# Side-chain swaps in a minibinder against UPF0179 protein GKC02_05695

The binder covers a surface of strands, loops and helical segments on the archaeal UPF0179 protein GKC02_05695, where charged side chains lie among aromatic and aliphatic ones. All structures and binding outcomes here are computed, with no experimental measurements behind them.

Target sequence: MVIITLIGEHQAKEGEEFVYRGPLTDCRECRLKAVCFNLDPGCAYKIKGIREVKHECRIHEDGVRVVEVEKIPVQCAIASKFAIEGSMITLGESKCENISCAQYRLCHPHGMLKNSKWRVASIYGDIDCPDKMKMIKVDLE

Starting binder, 80 residues in four helices: NSKEVLEVYREVKRLNGSDYKKAKRLVIRLAEKHGLSFKKALKEVYENGTGAQSDAEVMEDVVIRIFQILAARKKAAENQ

Here is the predicted structure of the unmutated complex.
Amino acid sequence: MVIITLIGEHQAKEGEEFVYRGPLTDCRECRLKAVCFNLDPGCAYKIKGIREVKHECRIHEDGVRVVEVEKIPVQCAIASKFAIEGSMITLGESKCENISCAQYRLCHPHGMLKNSKWRVASIYGDIDCPDKMKMIKVDLE
Amino acid sequence: NSKEVLEVYREVKRLNGSDYKKAKRLVIRLAEKHGLSFKKALKEVYENGTGAQSDAEVMEDVVIRIFQILAARKKAAENQ
């Protein structure tokens, strides 16, 4: 299903994926909020199309662009003991603080909602964890 | 250096996208302190895809990129 929304001009690129973190306080009085707040917080989306319409925005440098998006699974790494296809899991906060890790954003996706519940939709396999943790790349729905 | 960069990362994250100018200023100053180009690091972050909804969240990833560069420099120096 294609959804019309607004995203920052710098992120408005066809094929780009993002996680919607939810509304910000500065957006409360914005006349565009019905279009900006039409996504599910913590869910991932892929930009399928870019429209010509553009608007100024207080929080996005160079404004926002009207785009077409589709919801996609959240991709992340979870502990191997929870990586069971079809199971329901509760996302917790990762304890790892190794921010130089090449896999960091699999373990700490943008916009992740603590204590949210997800179904393990796909399992891809182990990630290369520098700290030798048994972490599995999965899609969550 | 790693504690310094981690502290900047935590502060940028604490701002929670609500104070983009402050977050950007912190990251620019961090890059300058270490002789790195903020613009180059930002370009690299955008080229690799961010998963971020906003420019403020992108600042987190620029700090991560700076950390990766500094860690690589330290490892290269230790091998000489």
């Amino acid at each position: 299903m294609v959804i019309i929304t607004l995203i920052g001009e710098h992120q408005a690129k066809e094929g780009e994926e993002f996680v919607y973190r939810g509304p910000l306080t500065d957006c409360r009085e914005c006349r565009l909020k019905a279009v900006c707040f039409n996504l599910d917080p913590g869910c991932a989306y892929k930009i399928k199309g870019i429209r010509e319409v553009k608007h100024e925005c207080r929080i996005h440098e160079d404004g926002v662009r009207v785009v077409e998006v589709e919801k996609i699974p959240v991709q992340c790494a979870i502990a191997s003991k929870f990586a069971i296809e079809g199971s329901m899991i509760t996302l917790g906060e990762s304890k790892c603080e190794n921010i130089s890790c090449a896999q960091y954003r699999l373990c700490h996706p943008h916009g992740m909602l603590k204590n949210s519940k997800w179904r393990v939709a796909s399992i891809y396999g182990d990630i290369d964890c520098p700290d030798k943790m048994k972490m599995i790349k999965v899609d969550l729905e | 250096n790693s504690k310094e960069v981690l502290e900047v990362y935590r502060e940028v994250k604490r701002l929670n996208g609500s104070d983009y100018k402050k977050a950007k200023r912190l990251v620019i100053r961090l890059a300058e302190k270490h002789g790195l180009s903020f613009k180059k690091a930002l370009k690299e972050v955008y080229e690799n895809g961010t998963g971020a909804q906003s420019d403020a969240e992108v600042m987190e990833d620029v700090v991560i990129r700076i950390f990766q560069i500094l860690a690589a420099r330290k490892k290269a120096a230790e091998n000489q």

Each mutant is compared with the parent sequence, the best design up to that point. All swaps are in the binder.

## Ala71→Ser

Ala71, in helix 4, only grazes target Ser100. Once the swap is made, the binder is expected to grip about as tightly as the parent sequence, which stays. Serine also just brushes Ser100, so its hydroxyl probably has little to engage.

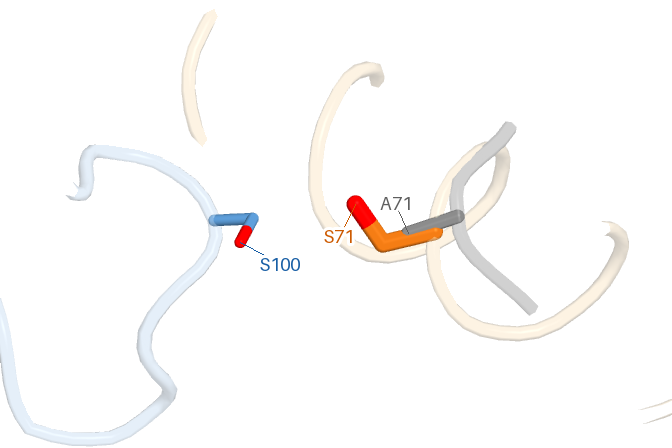
Ala71→Ser beside target Ser100, with the old side chain gray, the new one orange and the target's residues blue. Throughout, dashed lines are the polar contacts of just the one model drawn; some don't hold up in repeat predictions, and the text doesn't count them.

## Asp55→Lys

Asp55, in helix 4, hydrogen-bonds to target Gln11 and the backbone of target Glu61, close to that glutamate's negative charge. Lysine here tends to worsen modelled binding and is dropped. It rests against Glu61 but loses the aspartate's hydrogen bonds and forms no salt bridge, so reversing the charge apparently does not suffice.

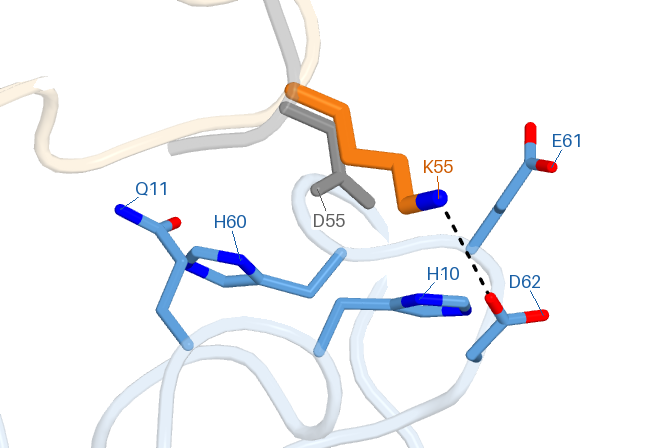
Asp55→Lys near target Gln11, His60 and Glu61.

## Glu57→Asp

Glu57, in helix 4, lies against target Arg21. Introducing aspartate keeps predicted affinity about level, and the parent sequence stands. The shorter acid forms a salt bridge with target Arg21 and touches target His110. Binder Asp55 loses its bond to target Gln11, which may offset the gain.

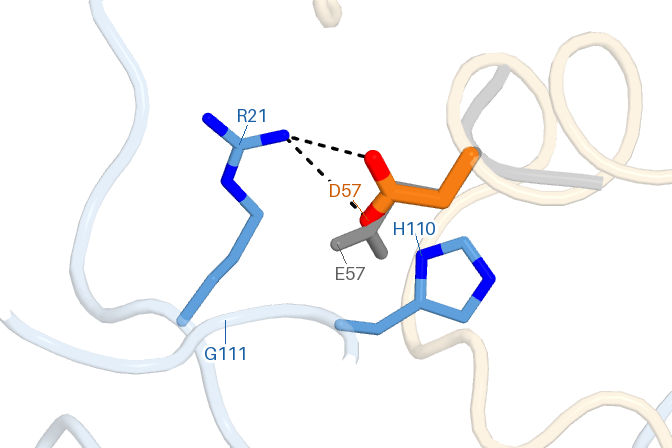
Glu57→Asp with target Arg21 and His110.

## Asp55→Pro

This swap removes the aspartate that bonds to target Gln11 and the target Glu61 backbone. Our model suggests that proline enhances recognition, and the mutant becomes the parent sequence.

Pro55 packs against target Ile59 and His60. Binder Tyr46 and Ala52 gain contacts with target Gln11, although binder Tyr20 lets go of target Glu61. Lysine also removed the like-charge pairing, so the benefit more likely comes from the ring's compact fit and its rigidity near the start of the helix.

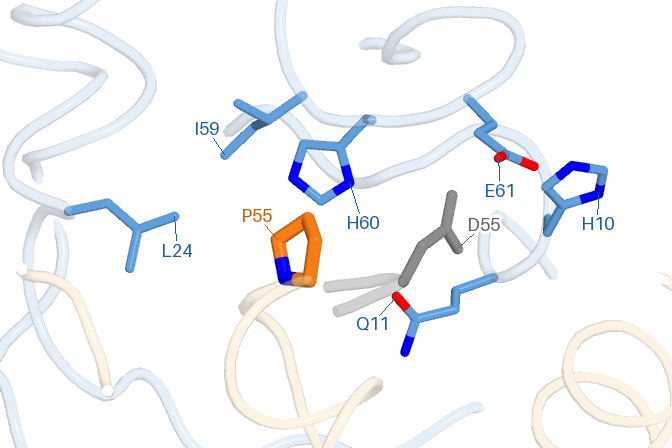
Asp55→Pro among target Gln11, Ile59, His60 and Glu61.

## Pro55→Ser/Glu60→Tyr

Pro55 sits on target Ile59 and His60, while binder Glu60, further along helix 4, pairs with target Arg105. Against the parent sequence, this mutant is predicted to be a far poorer binder and is discarded. Ser55 bonds to the target Glu61 backbone, and Tyr60 leans on target His110. Losing both the proline packing and the salt bridge probably outweighs these contacts, though this mutant cannot separate the costs.

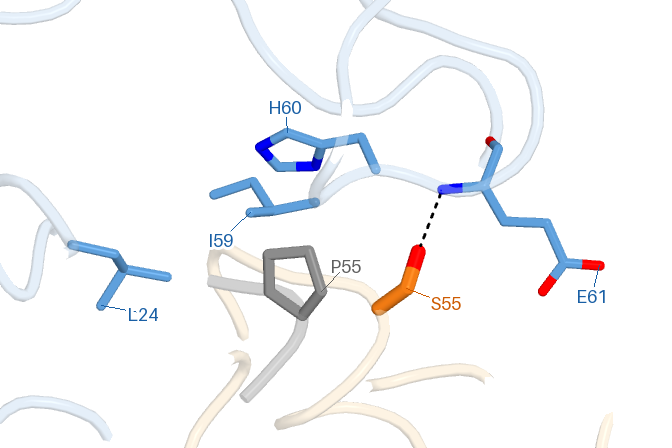
Pro55→Ser near target Ile59, His60 and Glu61.

## Ala52→Asn/Ser54→Asp

In the loop before helix 4, Ala52 touches target His110 and bonds through its backbone to target Gln11, while Ser54 meets target Leu24. As for this pair, the computed binding is much looser, and neither swap is kept. Asn52 preserves alanine's contacts, and binder Asp54 and Glu57 both gain salt bridges to target Arg21. The contacts do not explain the drop.

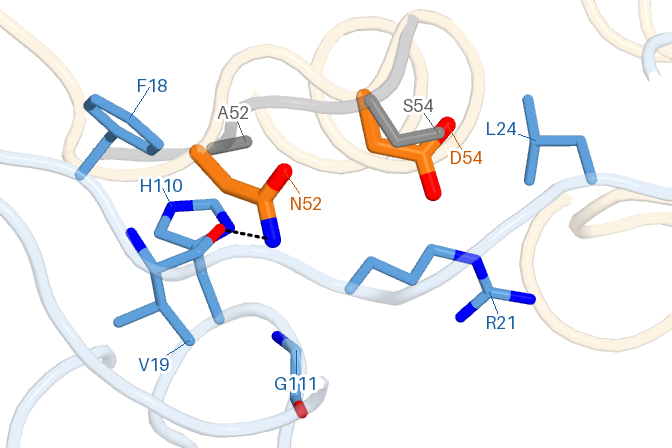
Ala52→Asn/Ser54→Asp with target Arg21, Leu24 and His110.

## Gln53→Phe/Asp61→Arg

Loop residue Gln53 lies on target Phe18 and Tyr20. Binder Asp61, in helix 4, forms a salt bridge with target Arg105 and a hydrogen bond with target His110. Once both swaps are made, the binder is expected to grip more loosely, so the parent sequence stays.

Phe53 extends its packing to target Ile7 and Leu39. Arg61 keeps the His110 bond but puts a positive charge beside Arg105, and binder Glu60 also loses its bridge. Repulsion plausibly outweighs the added packing, though neither swap is tested alone.

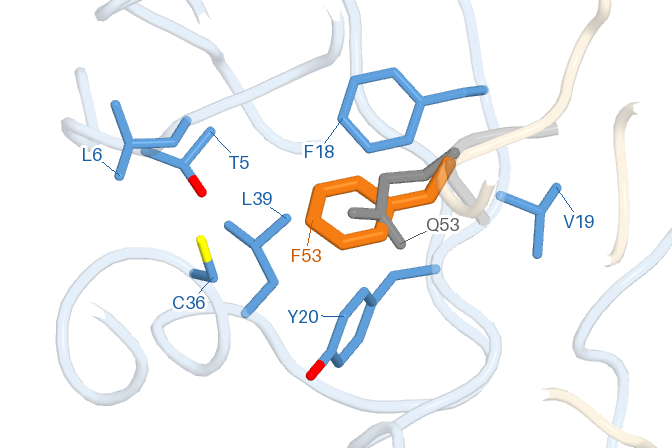
Gln53→Phe beside target Phe18, Tyr20 and Leu39.

## Lys40→Glu/Phe67→Ser

Lys40, in helix 3, makes no lasting contact with the target, and Phe67, in helix 4, covers target Ile99 and Ser100. Together the swaps tend to improve modelled binding, and both enter the parent sequence. Ser67 retains those neighbours, while binder Gln68 gains a hydrogen bond to the target Cys101 backbone. A smaller side chain may let the helix settle, but the charge reversal could also contribute.

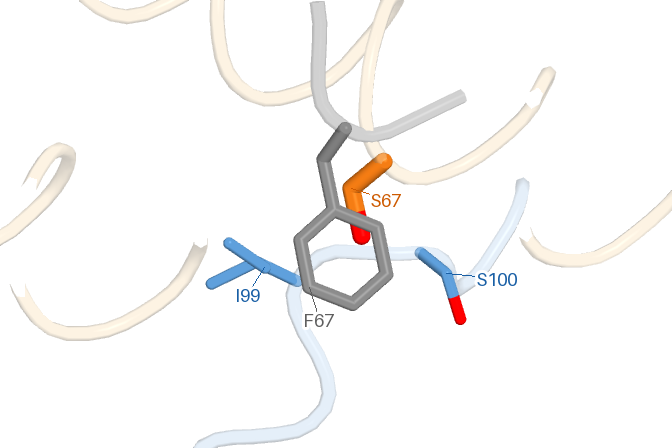
Phe67→Ser against target Ile99 and Ser100.

## Gly51→Tyr/Glu57→Asp

Loop residue Gly51 bonds backbone to backbone with target Val19, and Glu57 touches target Arg21 and His110. Introducing the pair lowers predicted affinity, so it is set aside. Tyr51 keeps the backbone bond and reaches target Glu17, and Asp57 bridges to Arg21, but binder Gln53 loses its bond to the Arg21 backbone. Since Glu57→Asp alone was neutral earlier, the likelier cause is a loop that needs glycine's flexibility.

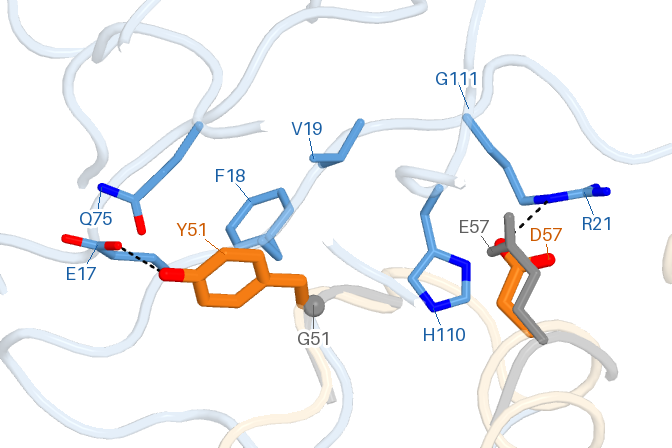
Gly51→Tyr/Glu57→Asp with target Glu17, Val19, Arg21 and His110.

## Ser54→Tyr/Glu57→Asp

Ser54 now only skims target Arg21, Leu24 and His60, while Glu57 rests on target Arg21 and His110. Our model suggests that this pair enhances recognition, and both swaps are carried forward.

Tyr54 spreads across target Arg21, Gly22, Leu24 and Ile59 and hydrogen-bonds to the Gly22 backbone. Asp57 adds its salt bridge to Arg21. Given the earlier neutral result for Glu57→Asp, the gain probably owes more to the ring covering surface that serine leaves open.

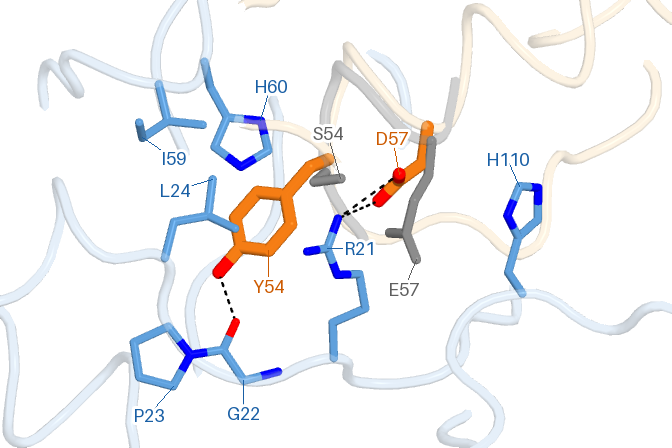
Ser54→Tyr/Glu57→Asp among target Arg21, Gly22, Leu24 and Ile59.

## Tyr54→Phe/Glu60→Asp

Tyr54 covers the patch around target Leu24 and bonds to target Gly22, and Glu60 pairs with target Arg105. Against the parent sequence, the mutant is predicted to be a poorer binder and is not kept. Phe54 preserves the packing without the hydrogen bond, and Asp60 scarcely reaches Arg105. The missing hydroxyl, the shortened acid or both may be responsible.

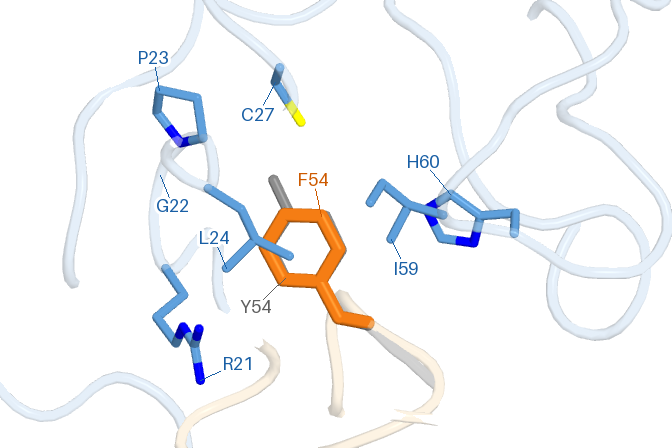
Tyr54→Phe beside target Arg21, Gly22, Leu24 and Ile59.

## Leu6→Arg/Asp61→Trp

Leu6, in helix 1, contacts target Glu97 and Ile99, while Asp61 engages target Arg105 and His110. For this pair, computed binding is far looser, and the parent sequence stands. The mutant cannot be placed reliably on the target, so its contacts are unknown. Putting a charge beside Ile99 and replacing a paired acid with a bulky ring are both plausible costs.

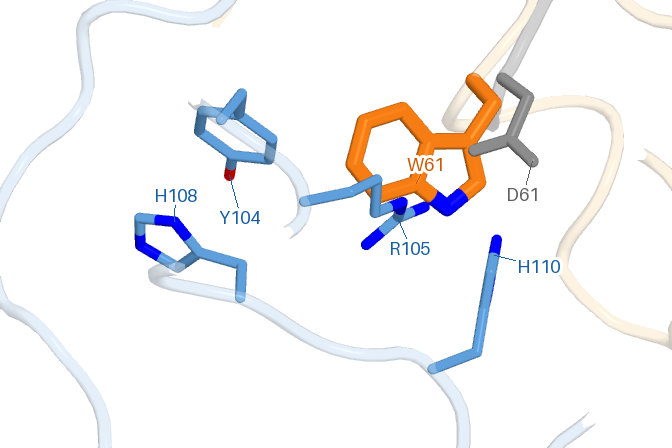
Asp61→Trp laid onto the parent sequence's pose, near target Tyr104, Arg105 and His110.

## Glu60→Tyr

Glu60, which bridges to target Arg105, is now changed alone. Once tyrosine is in place, the binder is expected to hold the target more loosely, so glutamate stays. Tyr60 lies on target His110 and gives up the bridge, which a new one between binder Lys13 and target Glu93 apparently cannot replace. The larger drop with Pro55→Ser/Glu60→Tyr suggests that losing proline also hurt, although that parent sequence differed.

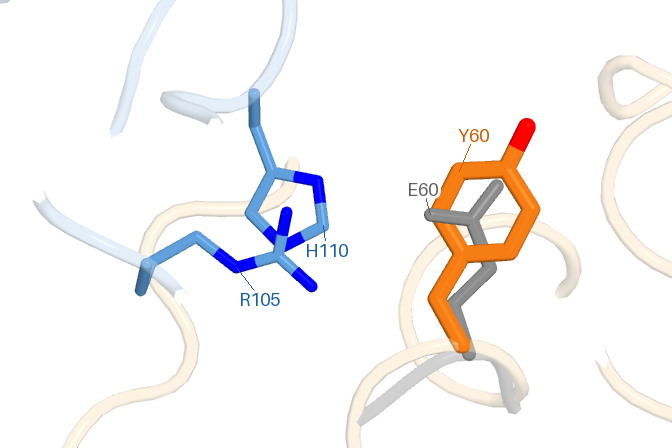
Glu60→Tyr with target Arg105 and His110.

## Gly17→Asp/Gln68→Glu

Gly17, in the loop after helix 1, lightly brushes target Arg21 and Leu24. Gln68, in helix 4, touches target Ser100 and bonds to the target Cys101 backbone. These swaps worsen modelled binding severely and are dropped. No dependable bound structure emerges to explain why. Glutamate cannot donate a hydrogen bond as glutamine can, and aspartate might strain the loop, but both ideas are conjecture.

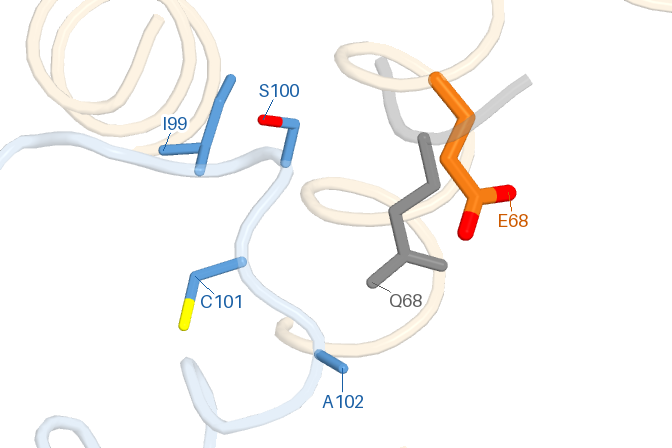
Gln68→Glu laid onto the parent sequence's pose, near target Ser100 and Cys101.

## Leu6→Tyr/Tyr54→Ser

Leu6 rests on target Glu97 and Ile99, and Tyr54 spans target Arg21, Gly22, Leu24 and Ile59. Introducing both swaps lowers predicted affinity, leaving the parent sequence in place. Tyr6 keeps leucine's partners, but Ser54 retains only Leu24. Binder Arg10 loses its bridge to target Glu97, and binder Gln53 its bonds to the target backbone. Either site could account for the decline.

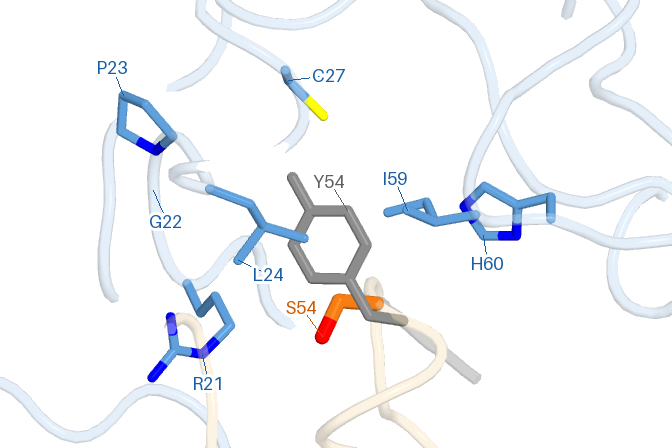
Tyr54→Ser near target Arg21, Gly22, Leu24 and Ile59.

## Val63→Ile

Val63, in helix 4, makes only glancing contact with target Ile99. Our model suggests that isoleucine has little effect on recognition, and valine is retained. The contact remains marginal, probably because the position lies too far out for one extra carbon to matter.

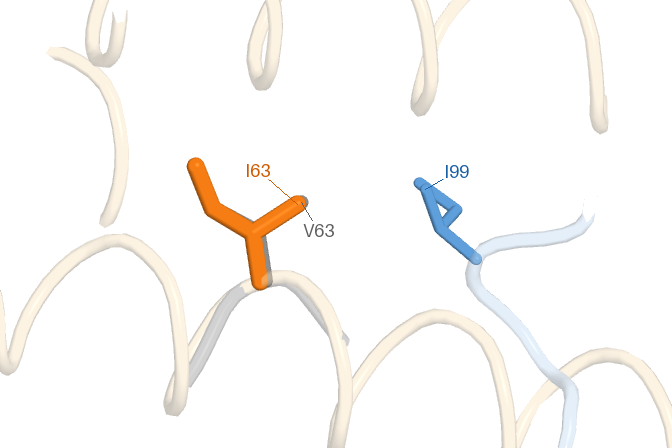
Val63→Ile beside target Ile99.

## Tyr54→Gly

This swap removes the ring lying across target Arg21, Gly22, Leu24 and Ile59. Against the parent sequence, it is predicted to leave a poorer binder, and tyrosine stays. Gly54 merely grazes target His60. Packing is also lost between binder Asp61 and target His110, and between binder Ile64 and target Ile99. This single swap supports a role for the tyrosine itself, though glycine may also loosen the loop.

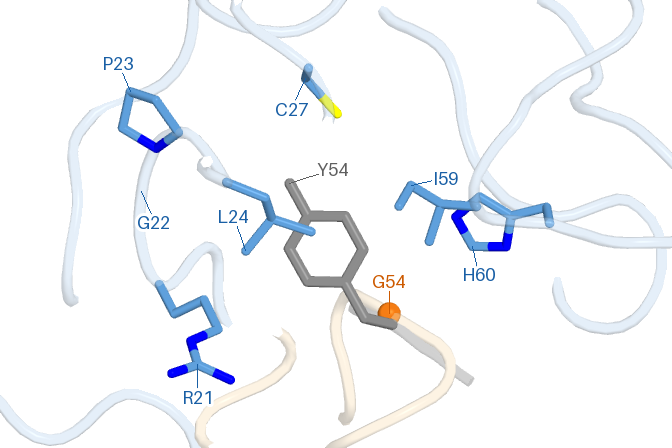
Tyr54→Gly with target Arg21, Leu24, Ile59 and His60.

## The final design and what the target wants

The best design of the series carries Lys40→Glu/Ser54→Tyr/Asp55→Pro/Glu57→Asp/Phe67→Ser. It is predicted to bind far better than the start, and its interface is modelled with confidence.

Final sequence: NSKEVLEVYREVKRLNGSDYKKAKRLVIRLAEKHGLSFKEALKEVYENGTGAQYPADVMEDVVIRISQILAARKKAAENQ

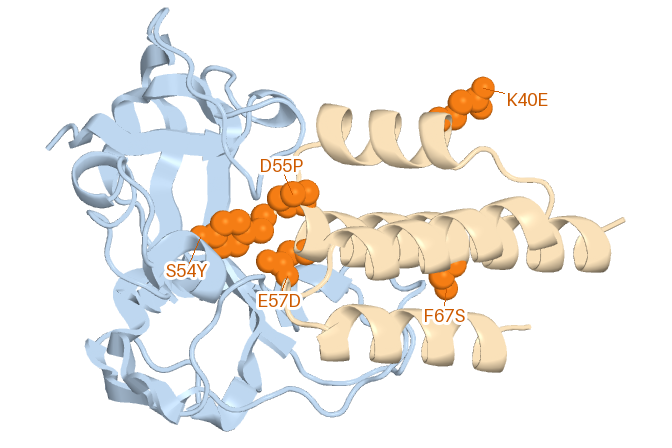
The whole final complex, with the target pale blue, the binder pale orange and the side chains that differ from the start as orange spheres.

Where the binder's loop enters helix 4, the predictions favor rings. Tyrosine at 54 covers target Leu24 and Ile59 while bonding to the target Gly22 backbone, and proline at 55 fits against target Ile59 and His60. Just before them, binder Gly51, Ala52 and Gln53 supply hydrogen bonds, and every paired swap that alters one of them fares worse.

Along helix 4, the predictions favor acids facing the target's arginines: glutamate at 60 and aspartate at 61 for target Arg105, and either acid at 57 beside target Arg21. Binder Leu6, Tyr9 and Ile64 provide nonpolar cover for target Ile99, though none is tested alone. Serine at 67 and glutamine at 68 appear to suit the target's Ile99–Cys101 loop, with the serine supported only alongside Lys40→Glu. Conservative swaps at 63 and 71 make little difference.

The predictions argue against lysine at 55, glycine at 54 and tyrosine at 60. Less directly, since the evidence comes from paired swaps, they also discourage a positive or bulky residue at 61 and new acids at 17, 54 or 68. Added contacts alone do not ensure better predicted binding, and the favored designs gain their packing while keeping the salt bridges to target Arg105.